# Reworking a minibinder against UreE

The target is the bacterial urease accessory protein UreE.

Target sequence: MIVLTEVIDHHSPNFHSYTSAYTLALTADERTRSRLRYEAIEGEMLQLQLPRGTVLHNGDLLVTASKDKCVKVIAKPEPIITVKANSPLDLLRAAYHLGNRHVPLEVKPTYLRLAPDSVLEDMLKHLGLELVQETAPFQPESGAYGHSH

Starting binder sequence: QSVVERIQDAIKEVYSLTGSESTQEYYGAHLRRLIRKGASRKALEEYLQIVRDKVAEARPAKAFSEAHQ

Every structure and every effect on binding here comes from computational prediction, not measurement.

## K12A

Binder Lys12, on helix 1, makes no lasting contact with the target. What does trimming it to alanine do?

Predicted binding is essentially unchanged, and the starting design remains the running best. Ala12 also has no steady partner, so the position probably lies outside the interface.

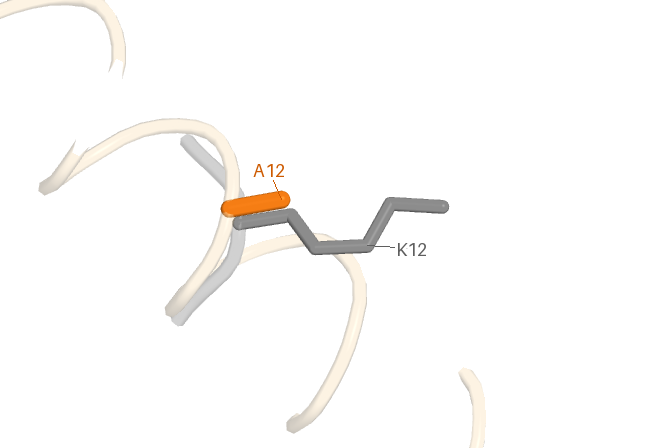
K12A, with the old side chain gray and the new one orange; target residues, blue in other close-ups, are too distant to appear. Only one of the repeated predictions is pictured each time, with dashes for its possible hydrogen bonds; the discussion ignores those that don't recur across predictions.

## Y26K + H30F

On helix 2, binder Tyr26 rests against the target's Ala25, Ile41, Ile74, Lys76 and Pro77, and binder His30 meets the same Ile41. How do lysine and phenylalanine fare in their places?

They bring a large predicted loss, and the binder can no longer be placed reliably. A charged lysine probably suits this largely hydrophobic patch poorly, though either change could be responsible.

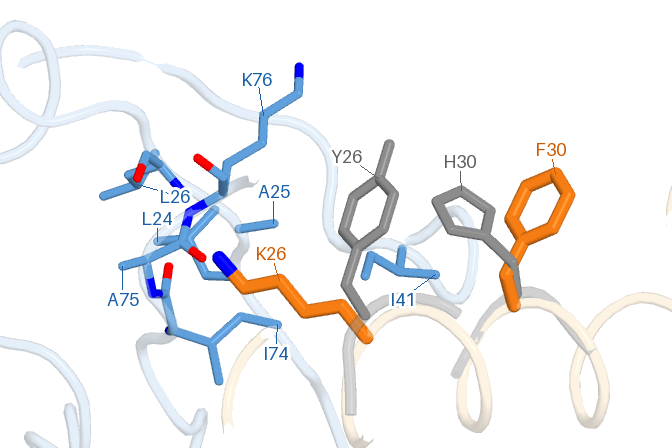
Y26K + H30F, overlaid on the earlier pose, near target Ala25, Ile41, Ile74 and Lys76.

## K62I

Binder Lys62, on helix 3, has no regular partner on the target. What happens with isoleucine here?

The predicted effect is neutral, and the change is not kept. Ile62 finds no partner either, so its hydrophobic surface presumably goes unused.

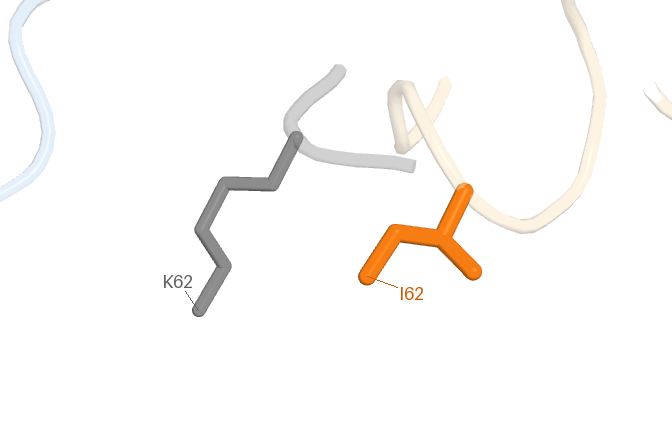
K62I, with the old binder overlaid on the new pose and no target residue nearby.

## E25L + Y26V

Binder Glu25, on helix 2, lies against target Ile74 and forms a salt bridge with target Lys72, while binder Tyr26 covers the hydrophobic patch. What if they become leucine and valine?

Predicted affinity falls sharply, with no dependable binding pose. Hydrophobicity alone seems insufficient: leucine cannot form the salt bridge, and valine covers much less surface than tyrosine.

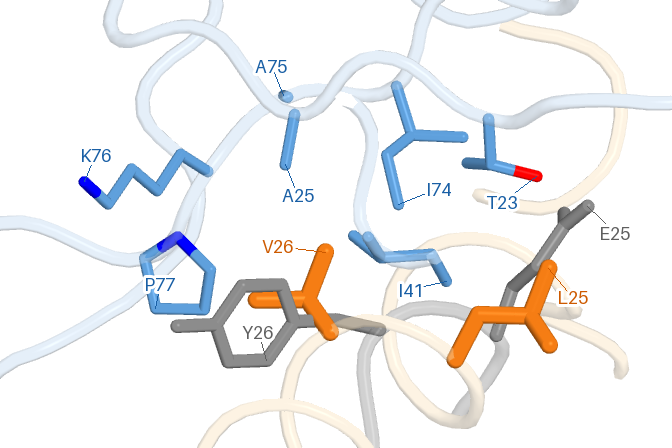
E25L + Y26V near target Ala25, Ile41, Ile74, Lys76 and Pro77.

## E25F + Y26Q

Suppose the binder's salt-bridging Glu25 becomes phenylalanine and its patch-covering Tyr26 becomes glutamine. What follows?

This variant is predicted to weaken binding greatly, and its placement is uncertain. A ring at position 25 apparently cannot make up for losing both the charge pair and the ring at 26.

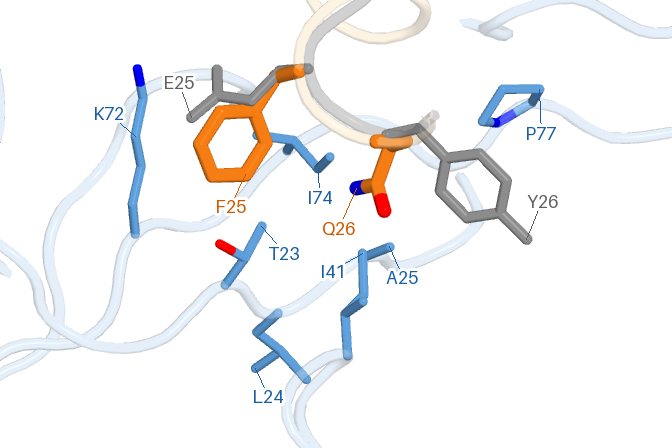
E25F + Y26Q, overlaid on the earlier pose, near target Ile41, Lys72, Ile74 and Pro77.

## K54H + E57D

On helix 3, binder Lys54 hydrogen-bonds to the backbone of target Thr135, and binder Glu57 leans on target Glu134. What do histidine and aspartate do here?

The predicted effect is negative, and no trustworthy pose emerges. Both replacements are shorter, so one or both may fail to reach this target strand.

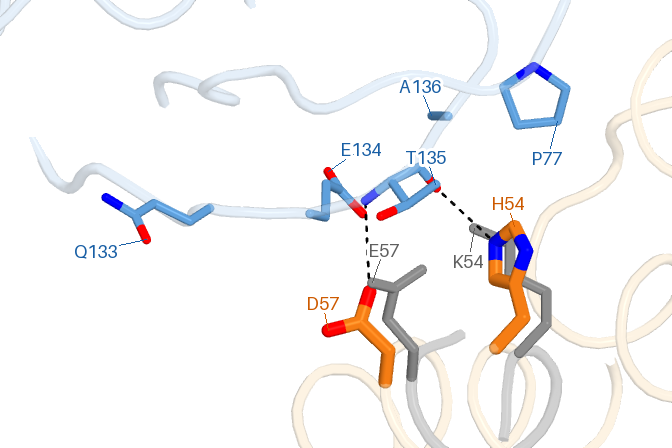
K54H + E57D near target Gln133, Glu134 and Thr135.

## E25Y + K54N

Binder Glu25 pairs with target Lys72, and binder Lys54 bonds to target Thr135. How does a variant with tyrosine at 25 and asparagine at 54 compare?

It suffers a large predicted loss, leaving its contacts unclear. Tyrosine lacks the negative charge and asparagine has less reach, so both helices may lose an attachment.

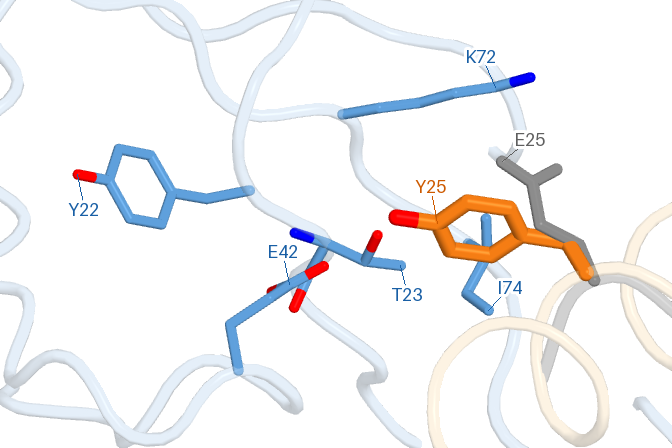
E25Y, overlaid on the earlier pose, near target Lys72 and Ile74.

## S22N

Binder Ser22, on helix 2, only grazes the target's Asn58, Ile74, Ala75 and Pro137. What is the effect of asparagine?

Predicted affinity falls, and the binder has no well-defined position. The space may be too tight for the larger amide side chain.

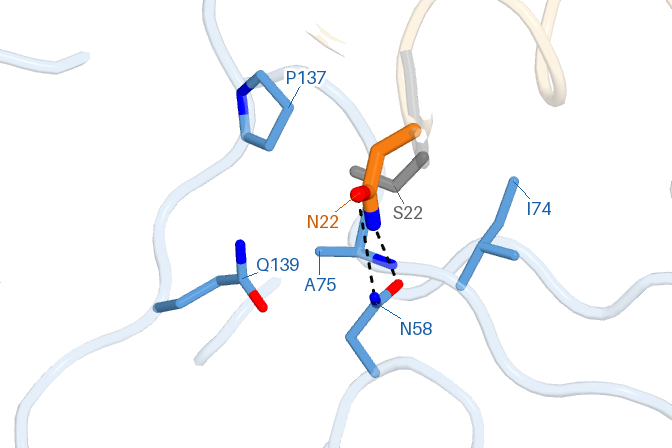
S22N among target Asn58, Ile74, Ala75 and Pro137.

## S22A + R33H

Binder Ser22 makes only glancing contacts, while Arg33, further along helix 2, touches target Glu42 and hydrogen-bonds to the backbone of target Ile41. What comes of alanine at 22 and histidine at 33?

The pair gives a predicted gain and becomes the running best. Ala22 settles against target Pro137. His33 contacts target Ile41 and Glu42, with the backbone hydrogen bond now going to Glu42. A methyl group plausibly suits the nonpolar proline ring, and histidine may fit the loop more snugly, but neither change is tested alone.

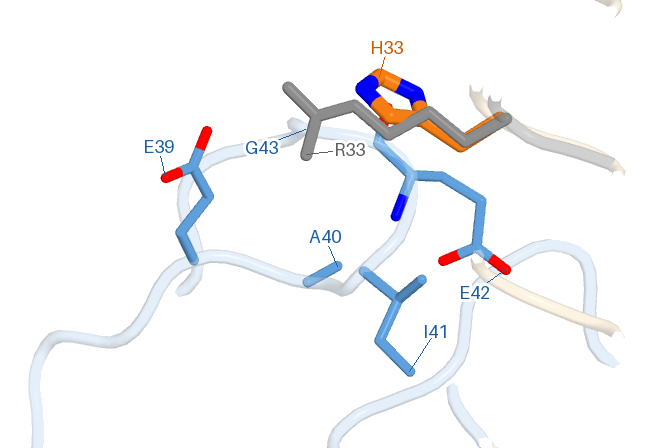
R33H beside target Ile41, Glu42 and Gly43.

## Y26N + K54L

In the new running best, Tyr26 covers target Ala25, Ile41, Ile74 and Pro77, and binder Lys54 still bonds to target Thr135. What if they become asparagine and leucine?

The predicted effect is strongly negative, with no reliable pose. Asparagine is probably too small and polar for the patch, and leucine's side chain cannot hydrogen-bond; their separate costs are unknown.

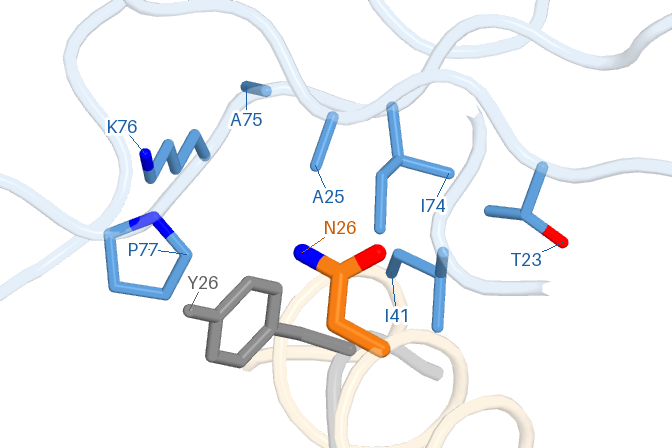
Y26N, overlaid on the earlier pose, near target Ala25, Ile41, Ile74 and Pro77.

## A22Q + E25F

Binder Ala22 touches target Pro137, and binder Glu25 meets target Lys72 and Ile74. How do glutamine and phenylalanine serve in their places?

Predicted affinity falls steeply, and the arrangement of the complex becomes doubtful. Glutamine may crowd position 22, as asparagine seems to, while phenylalanine removes the salt bridge.

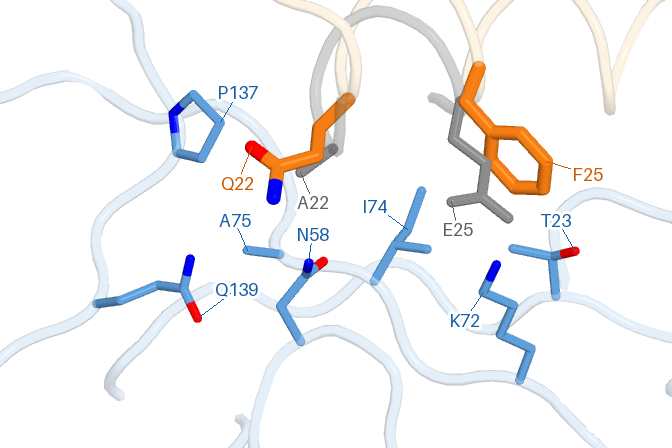
A22Q + E25F near target Asn58, Lys72, Ile74 and Pro137.

## K12A + E25L

Binder Lys12 has no steady target contact, whereas Glu25 pairs with target Lys72. What results from alanine at 12 and leucine at 25?

The variant is predicted to weaken binding and cannot be positioned with confidence. Since K12A alone is neutral in the starting design, the likely cause is E25L and the lost charge pair.

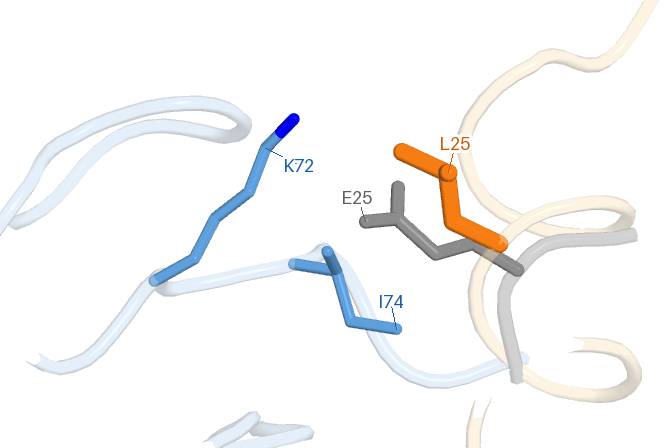
E25L beside target Lys72 and Ile74.

## A43E + K54Q

On helix 3, binder Ala43 has no lasting target contact, and Lys54 bonds to the backbone of target Thr135. What happens with glutamate at 43 and glutamine at 54?

Predicted affinity rises, and both changes join the running best. Gln54 keeps the hydrogen bond and also rests against Thr135, while binder Glu57 now touches that target residue and bonds to its backbone. Glutamine may let helix 3 sit closer to the strand. Glu43 finds no steady partner, though a contribution from it cannot be excluded.

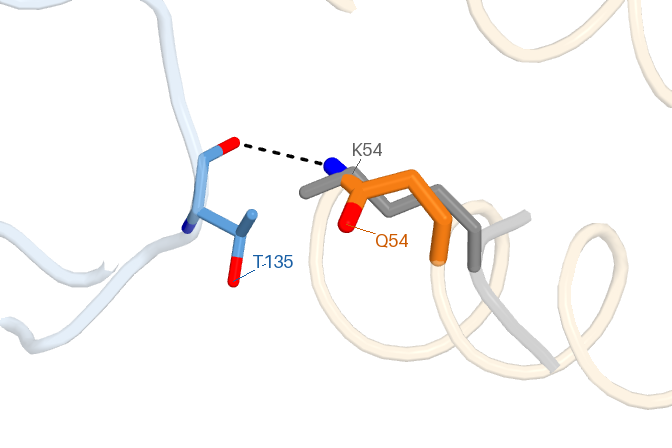
K54Q beside target Thr135.

## P60R

Binder Pro60 sits in helix 3 without a consistent target contact. What does arginine do there?

The predicted effect is positive, and this variant takes over as the running best. Arg60 has no steady partner either, so its contacts do not explain the gain. Proline disrupts helical hydrogen bonding, and replacing it may steady helix 3.

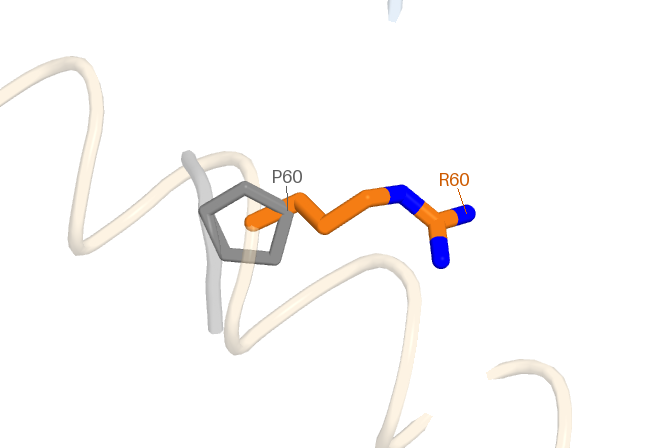
P60R, with no target residue close enough to show.

## H30Y + E57H

Binder His30 touches target Ile41. Binder Glu57 lies against target Glu134 and Thr135, hydrogen-bonding to the latter's backbone and side chain. How do tyrosine at 30 and histidine at 57 fare?

The result is a predicted loss. Tyr30 still meets Ile41, but His57 has no lasting hold on the target. The missing Glu57 contacts are the likelier cause, although the changes are not separated.

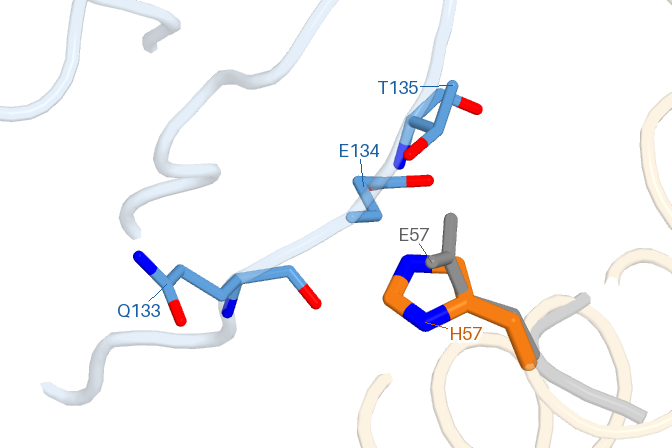
E57H near target Gln133, Glu134 and Thr135.

## K12A + E66D

Neither Lys12 on the binder's helix 1 nor Glu66 on its helix 3 regularly touches the target. What if they become alanine and aspartate?

Predicted affinity holds about level, and the running best stands. Neither new residue engages the target, which probably explains the indifference.

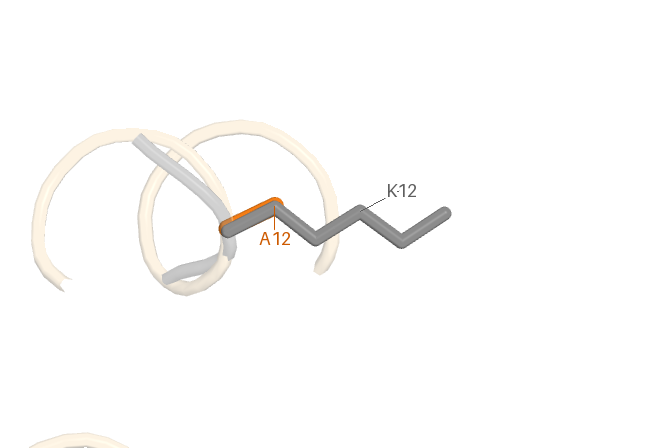
K12A, with no target residue in range.

## Y26R + A61K

Binder Tyr26 covers the patch around target Ile41 and Ile74, and binder Ala61, on helix 3, rests against target Glu134. What do arginine and lysine bring?

They are predicted to weaken binding severely, and no credible pose remains. Lys61 could in principle pair with Glu134, but might also crowd it. Losing the tyrosine is the likelier problem, since every variant lacking it shows a large predicted loss.

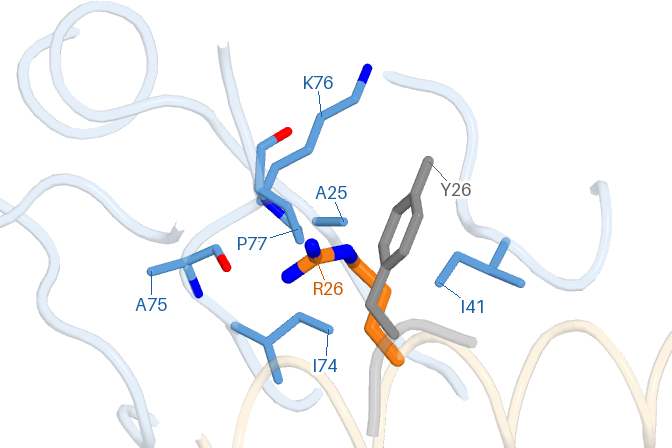
Y26R, overlaid on the earlier pose, near target Ala25, Ile41, Ile74, Lys76 and Pro77.

## S22A + R33H + A43E + K54Q + P60R

The overall best design carries these five changes, with a large predicted gain over the start and a confidently modelled interface.

Final binder sequence: QSVVERIQDAIKEVYSLTGSEATQEYYGAHLRHLIRKGASRKELEEYLQIVRDQVAEARRAKAFSEAHQ

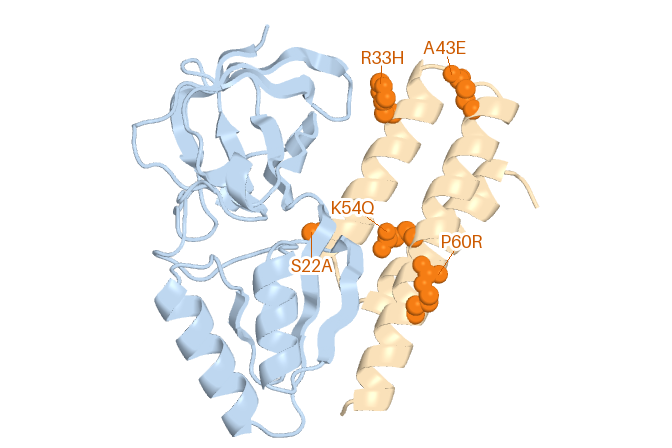
The final complex, with the target pale blue, the binder pale orange and the changed side chains as orange spheres.

## What UreE wants from a binder

On helix 2, the predictions favor tyrosine at 26, spread over target Ala25, Ile41, Ile74, Lys76 and Pro77, and glutamate at 25, paired with target Lys72. They also favor a small alanine at 22 against target Pro137, together with histidine at 33 bonding to the backbone of target Glu42. Binder Thr23, Ala29 and His30 complete this face.

On helix 3, they favor polar side chains long enough to hydrogen-bond to target Thr135, namely glutamine at 54 and glutamate at 57, along with arginine over proline at 60. Binder Ala61 meets target Glu134. Binder Phe64 lies across target Lys84, Glu130, Leu131 and Val132, and binder His68 bonds to that Glu130, though no variant tests 64 or 68.

The predictions argue against replacing Tyr26, removing the charge at 25, enlarging 22, or putting shorter or nonpolar residues at 54 and shorter ones at 57, with much of this evidence coming from paired changes. The changes tried at binder positions 12, 62 and 66 offer no predicted benefit.